# Designing a minibinder against ClpS

The target was the ATP-dependent Clp protease adapter ClpS from Sinorhizobium.

Target sequence: MSDNDAAAKPKIKTKPKLERPRLYKVMLVNDDYTPREFVVMVLKAVFHMSEETGYRVMMTAHKLGTSVVVVCARDIAESKAKEATELGKEAGFPLLFTTEPEE

Starting binder sequence: MKERRNFTIKVFLIKDGSLTEIPAEVTVEDDKLTITADDFIITREGDNGFKIKQKDKKEESEFGRIYASEDREVYAYVDDDYVILLIIKYQ

In silico complex, binder last:
Amino acid sequence: MSDNDAAAKPKIKTKPKLERPRLYKVMLVNDDYTPREFVVMVLKAVFHMSEETGYRVMMTAHKLGTSVVVVCARDIAESKAKEATELGKEAGFPLLFTTEPEE
Amino acid sequence: MKERRNFTIKVFLIKDGSLTEIPAEVTVEDDKLTITADDFIITREGDNGFKIKQKDKKEESEFGRIYASEDREVYAYVDDDYVILLIIKYQ
Repeated sequence: MSDNDAAAKPKIKTKPKLERPRLYKVMLVNDDYTPREFVVMVLKAVFHMSEETGYRVMMTAHKLGTSVVVVCARDIAESKAKEATELGKEAGFPLLFTTEPEE
Repeated sequence: MKERRNFTIKVFLIKDGSLTEIPAEVTVEDDKLTITADDFIITREGDNGFKIKQKDKKEESEFGRIYASEDREVYAYVDDDYVILLIIKYQ
């Protein structure tokens, strides 16, 4: 009786692990009320974009509903999203930046 | 004929991705509005736009007006290293 099976012999091979930090996306969420110039200003000031890049990110959110602004460490992503959103709130706009894990 | 309206002013510094409200002192003399916030002196004369300079410097720059409505105005000054956001809310 052969109890050979396709059950592959487990390869016990522990690789050294270098866990990179889990990254997070900052997302710009489109809204119909925040002036485009204000959105671009926030992208330039908080996220260090050029005017051209900021405009493209803003237009992507306008066309697709959301746009990826940056991918970075969790604490930085959350801090920047919160600050950019609060800036909109202080100016009276419903501007929203959110975070989500990359993956 | 324009009426004077009560207003409040907030000044924000945005630098290195950080947002900081700068306490602002507001002075009105005749038709000149002066706002002092840290090293920044922000002025408006009459119906002109806002100008900004740093204390002890003579160079003046102009704010860009981003938004205006009956109840608020939003201005920004964009420098290579920072942004000053000026928000005026009317009563």

All structures and binding outcomes described here came from a prediction model, and none was measured.

## The sheet face and its edge

The first mutation, V74W, replaced a valine on binder strand 8 that rested against target F38. The modelled interaction became much weaker, and the starting sequence remained the working design. The mutant could not be placed reliably on the target, perhaps because tryptophan was too bulky for the site.

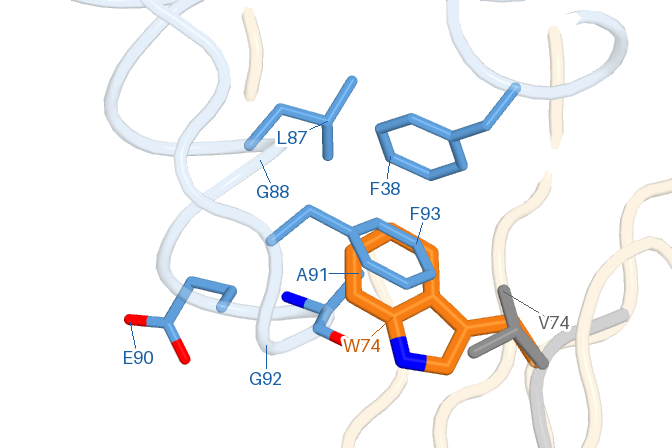
V74W overlaid on the earlier pose near target F38, A91 and F93, with the old side chain gray, the new one orange and target residues blue. Only one of the repeated predictions is pictured each time, with dashes for its possible hydrogen bonds; a bond that most other predictions lack is treated as absent in the text.

L19V shortened a strand 2 side chain that touched target L87. The calculation strongly favored this mutant, which became the working design. Valine still touched L87, so its contacts did not explain the gain. Its compact, beta-branched shape may have suited the strand better.

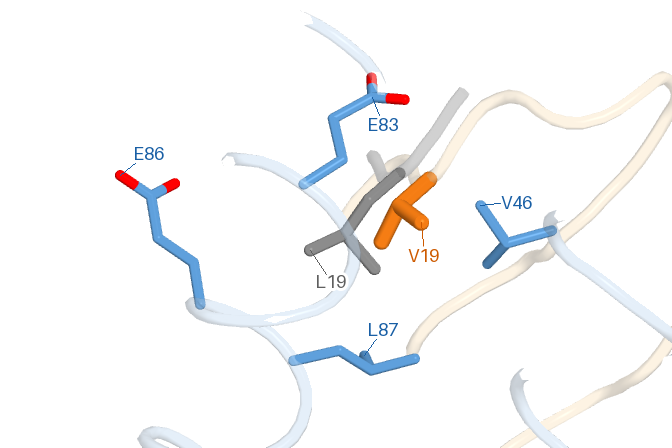
L19V beside target V46, E83, E86 and L87.

## The patch around target F38 and M41

V74I/V83A enlarged the valine lying against target F38, A91 and F93, and trimmed a strand 9 valine that met target M41 and A45. The pair was disfavored by the calculation and dropped. I74 kept the same partners, while A83 held only A45. Other contacts shifted: binder I14, for example, gained target V46, but both it and V19 lost target L87. Either mutation could have altered how the sheet sat.

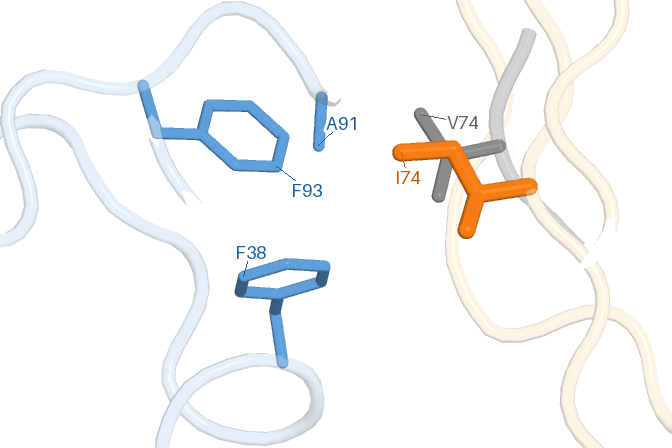
V74I with target F38, A91 and F93.

I66V removed one methyl group from a strand 7 residue that reached target P35, E37 and F38. By the model, the mutant was far less likely to bind. Valine reached only F38, suggesting that the length of isoleucine was needed to span this patch.

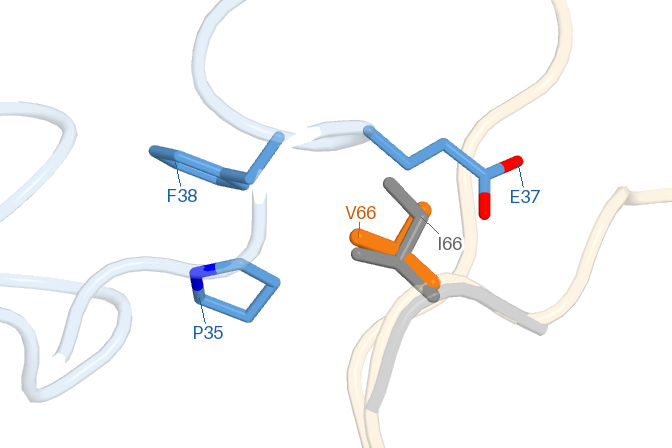
I66V with target P35, E37 and F38.

A76L/L85Q changed a strand 8 alanine that grazed target M41 and a strand 9 leucine seated on target F38, M41 and L87. The calculation heavily disfavored the pair. No dependable bound structure emerged. Burying a polar amide among nonpolar side chains was a plausible cause, although its effect could not be separated from that of A76L.

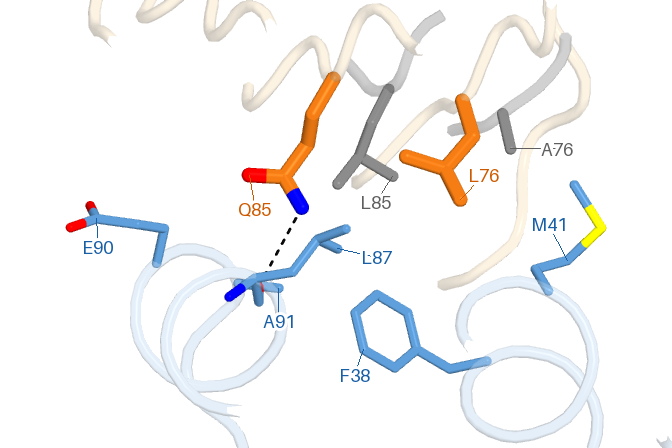
A76L/L85Q near target F38, M41 and L87.

## The rim and the adjoining core

In G17D/V78Y, the binder gave up a loop glycine whose backbone hydrogen-bonded to target K80, and a strand 8 valine that just brushed target K44. The modelled interaction got much weaker. This happened even though D17 formed a salt bridge with target K80 and a hydrogen bond to H48, and Y78 lay against target M41 and K44. These contacts did not account for the result, though the loop may have needed the backbone freedom of glycine.

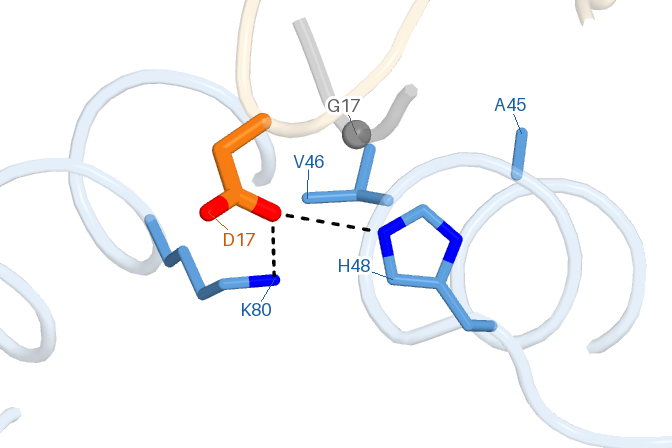
G17D near target A45, V46, H48 and K80.

Y67H/L85F altered the strand 7 tyrosine covering target P35 and F93, along with the leucine on target F38, M41 and L87. The model rated binding far less likely. F85 retained the leucine's partners, but H67 lost P35, and binder R72 lost its hydrogen bonds to the target backbone at A91 and G92. The smaller ring at 67, the extra bulk at 85, or both may have disturbed the fit.

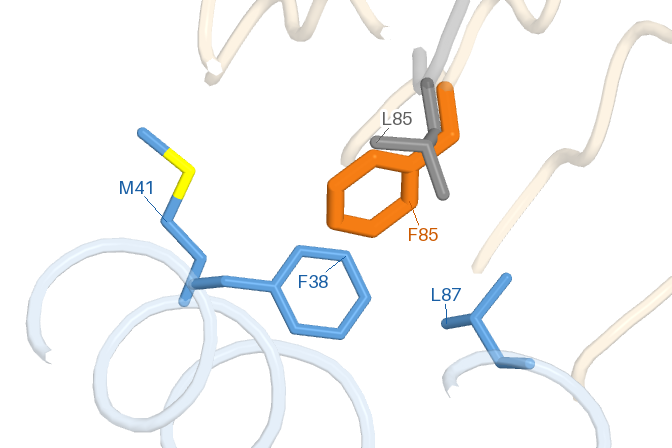
L85F with target F38, M41 and L87.

## The hairpin beside target L87

E21K reversed the charge of a strand 2 residue that had no lasting contact with the target. The modelled interaction was essentially unchanged, and the mutation was not kept. Lysine found no steady partner either, which probably explained the indifference.

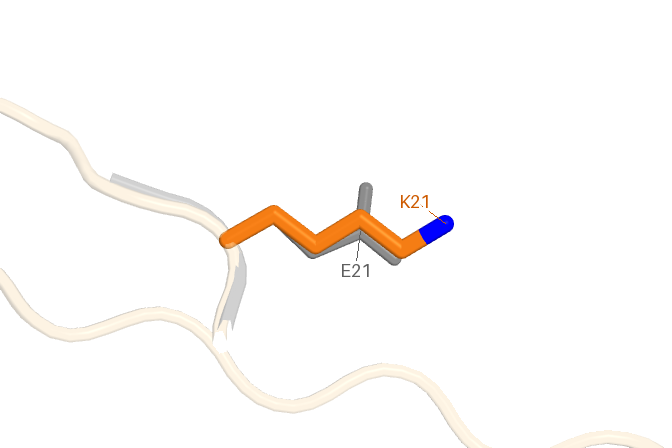
E21K, with no target residue near enough to draw.

V19K put a long, charged side chain in place of the valine against target L87. The modelled interaction weakened. K19 still met L87 and added a salt bridge to target E86, but binder F12 and L85 lost touch with L87, and the bond from binder G17 to target K80 disappeared. Since valine outperformed both leucine and lysine, a short side chain here may have let its neighbors settle closer.

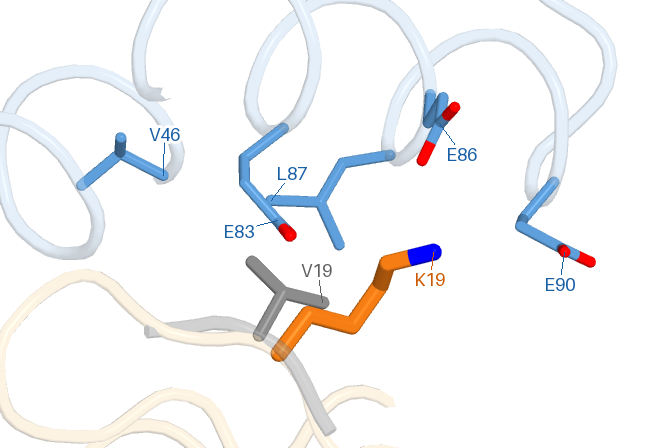
V19K beside target E83, E86, L87 and E90.

I14V/D16L shortened a strand 1 isoleucine that bridged target A45 and L87, and replaced a loop aspartate in marginal contact with target H48. This mutant was strongly disfavored by the calculation. Its position on the target was uncertain, leaving no contacts to interpret. Reduced packing at 14 and the loss of a turn-friendly aspartate were both possible causes.

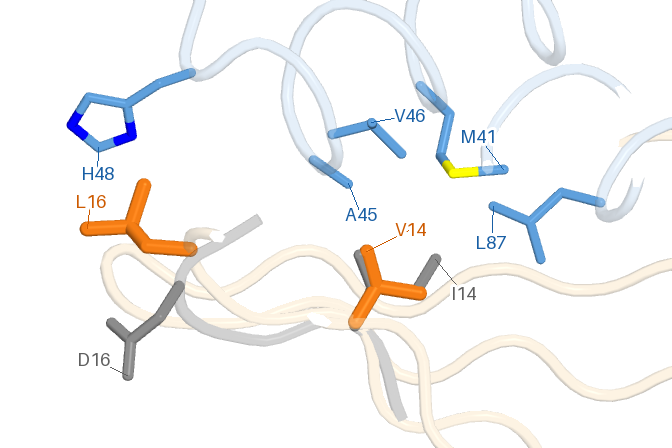
I14V/D16L near target A45, V46, H48 and L87.

## The P35 and F93 site and an outlying binder loop

Y67F removed the hydroxyl from the tyrosine lying on target P35 and F93. The calculation had no clear preference, and the working design kept tyrosine. Phenylalanine held both contacts, although binder K89 lost a hydrogen bond to the backbone of target E90. The hydroxyl therefore seemed dispensable.

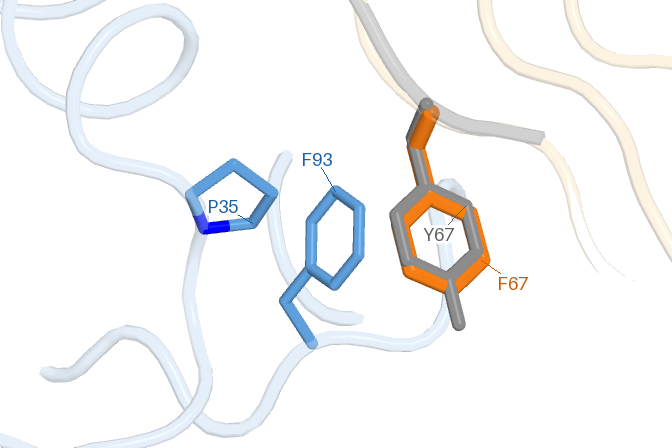
Y67F with target P35 and F93.

Y67L exchanged the same ring over target P35 and F93 for a branched aliphatic group. By the model, binding became much less likely. Leucine touched only F93, as histidine had. Taken together, the variants suggested that a six-membered aromatic ring fitted this site best, and that being hydrophobic was not enough.

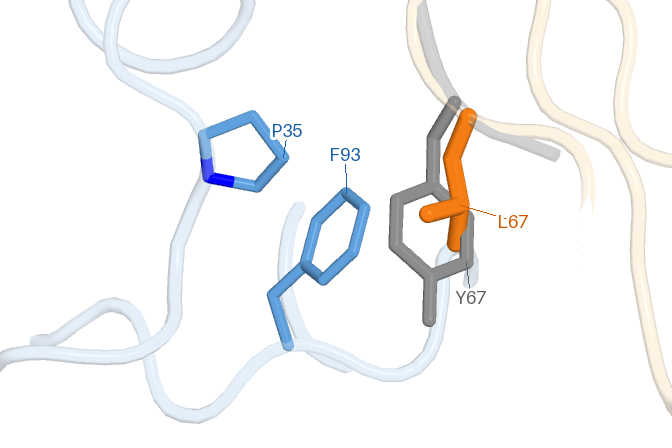
Y67L with target P35 and F93.

K58D flipped the charge of a binder loop residue that made no consistent target contact. The mutant was predicted to be about as likely to bind as the working design and was not carried forward. Aspartate also stayed clear of the target, so its charge presumably mattered little.

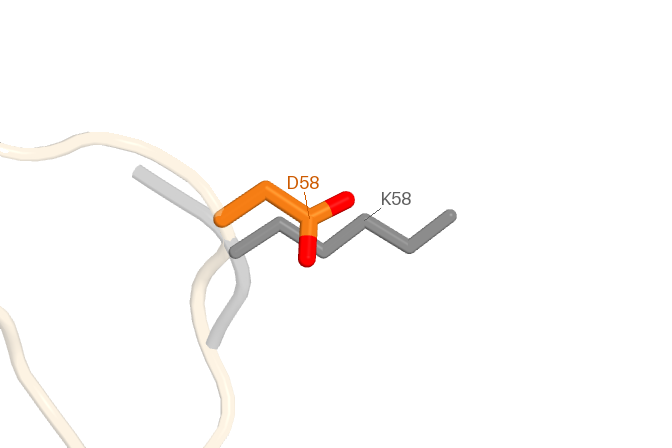
K58D, with no target residue within drawing range.

## The core around target L87

F12V/V83T removed a strand 1 ring that lay on target L87 and E90, and introduced a hydroxyl where valine met target M41 and A45. The modelled interaction weakened sharply. V12 scarcely reached L87, T83 kept only M41, and binder V19 also lost L87. Thinner hydrophobic packing was the likely reason, and both mutations may have contributed.

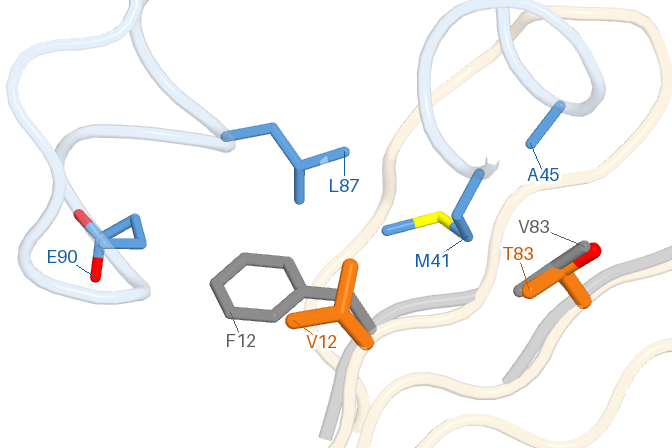
F12V/V83T with target M41, A45, L87 and E90.

F12S changed only the phenylalanine over target L87 and E90. The calculation disfavored it by a wide margin. No trustworthy complex was predicted. Serine is small and polar, so this result and the one involving valine were both consistent with a need for a large nonpolar surface at 12.

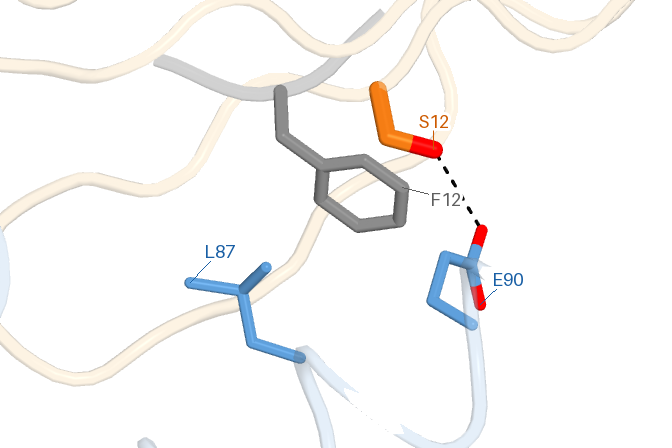
F12S beside target L87 and E90.

L85K placed a charge where leucine nestled among target F38, M41 and L87. The mutant was far less likely to bind, by the model. It settled into no reliable binding mode, probably because burying an unpaired charge in this greasy patch was too costly.

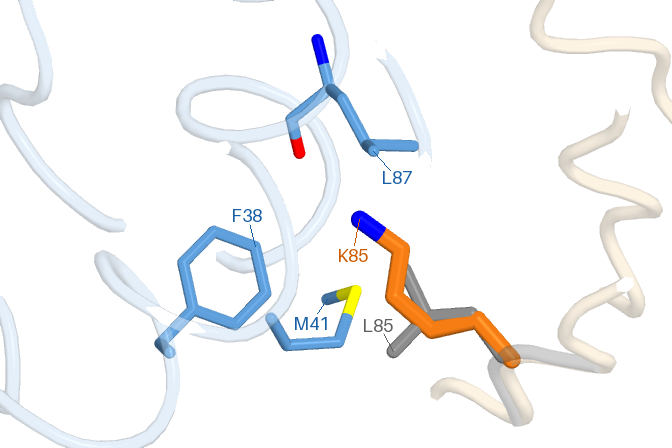
L85K overlaid on the earlier pose, with target F38, M41 and L87.

## The target helix from E37 to A45

V83M/L85W enlarged two strand 9 residues, the valine on target M41 and A45 and the leucine on target F38, M41 and L87. The result was a much weaker modelled interaction. Both positions kept their partners, with M83 adding target K44 and W85 adding target V42, but binder F12 and I14 came away from target L87. Extra bulk in the middle may have propped strand 1 off the target.

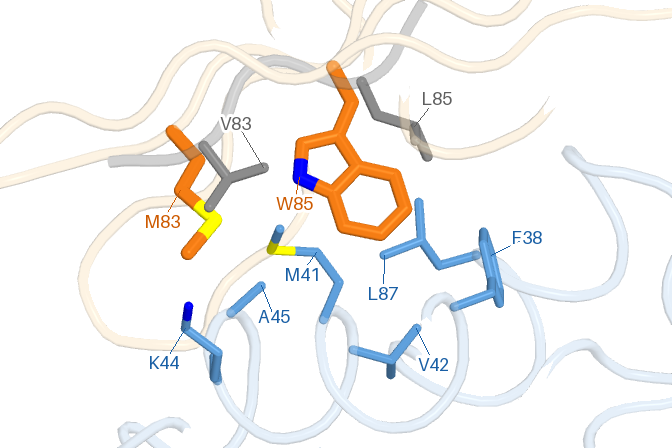
V83M/L85W among target F38, M41, V42, K44, A45 and L87.

A76F/V78M enlarged two strand 8 residues that only skimmed target M41 and K44, respectively. The modelled interaction got stronger, and the mutant became the working design. F76 rested on target E37 and M41, and M78 on target M41 and K44. Filling this loosely packed edge appeared to outweigh the loss of contact between binder Y67 and target P35, and between binder L85 and target M41. Neither mutation was tried alone, so the gain belonged to the pair.

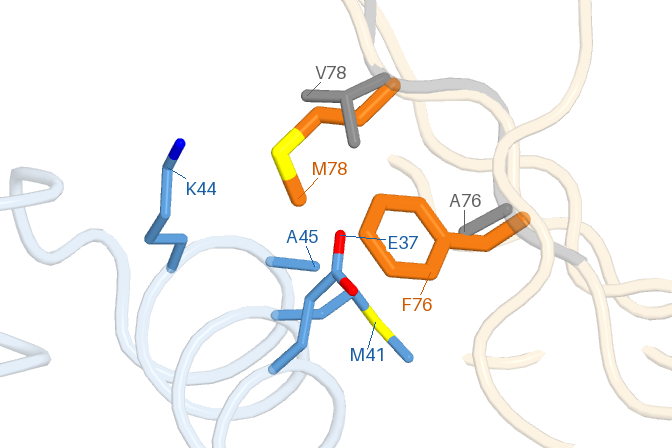
A76F/V78M with target E37, M41, K44 and A45.

## The whole interface

The best design overall carried L19V/A76F/V78M. The calculation favored it greatly over the starting binder and predicted its interface with confidence.

Final binder sequence: MKERRNFTIKVFLIKDGSVTEIPAEVTVEDDKLTITADDFIITREGDNGFKIKQKDKKEESEFGRIYASEDREVYFYMDDDYVILLIIKYQ

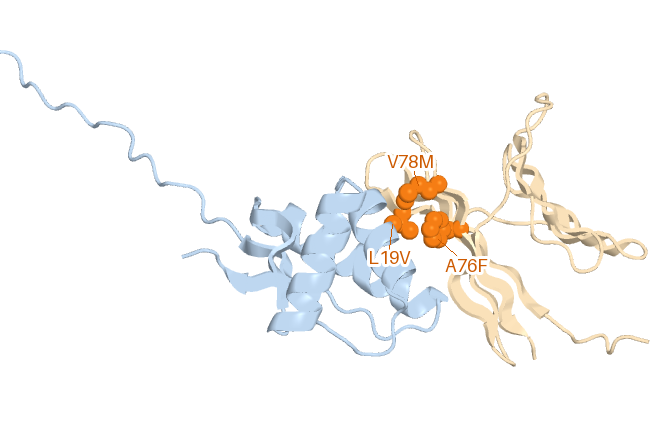
The final complex, with the target pale blue, the binder pale orange and the side chains of L19V/A76F/V78M as orange spheres.

The predictions favored a closely fitted hydrophobic sheet over target F38, M41, A45, L87 and F93. On the binder, this meant a large nonpolar ring at 12, a compact valine at 19, isoleucine at 66, tyrosine or phenylalanine at 67, and leucine at 85. Modest aliphatic residues at 14, 74 and 83 completed the core, and the F76/M78 pair extended it along the target helix. Polar contacts persisted around this core, from binder K10 to target E90, from the binder G17 backbone to target K80, and from binder R72 to the target backbone at A91 and G92, though none was tested in isolation.

The calculation disfavored mutants that shrank 12 or 66, removed the six-membered ring at 67, crowded 74 or 85, or put polar groups in the core. Charge reversals away from the interface made little difference, and new salt bridges at the rim were not enough to strengthen predicted binding.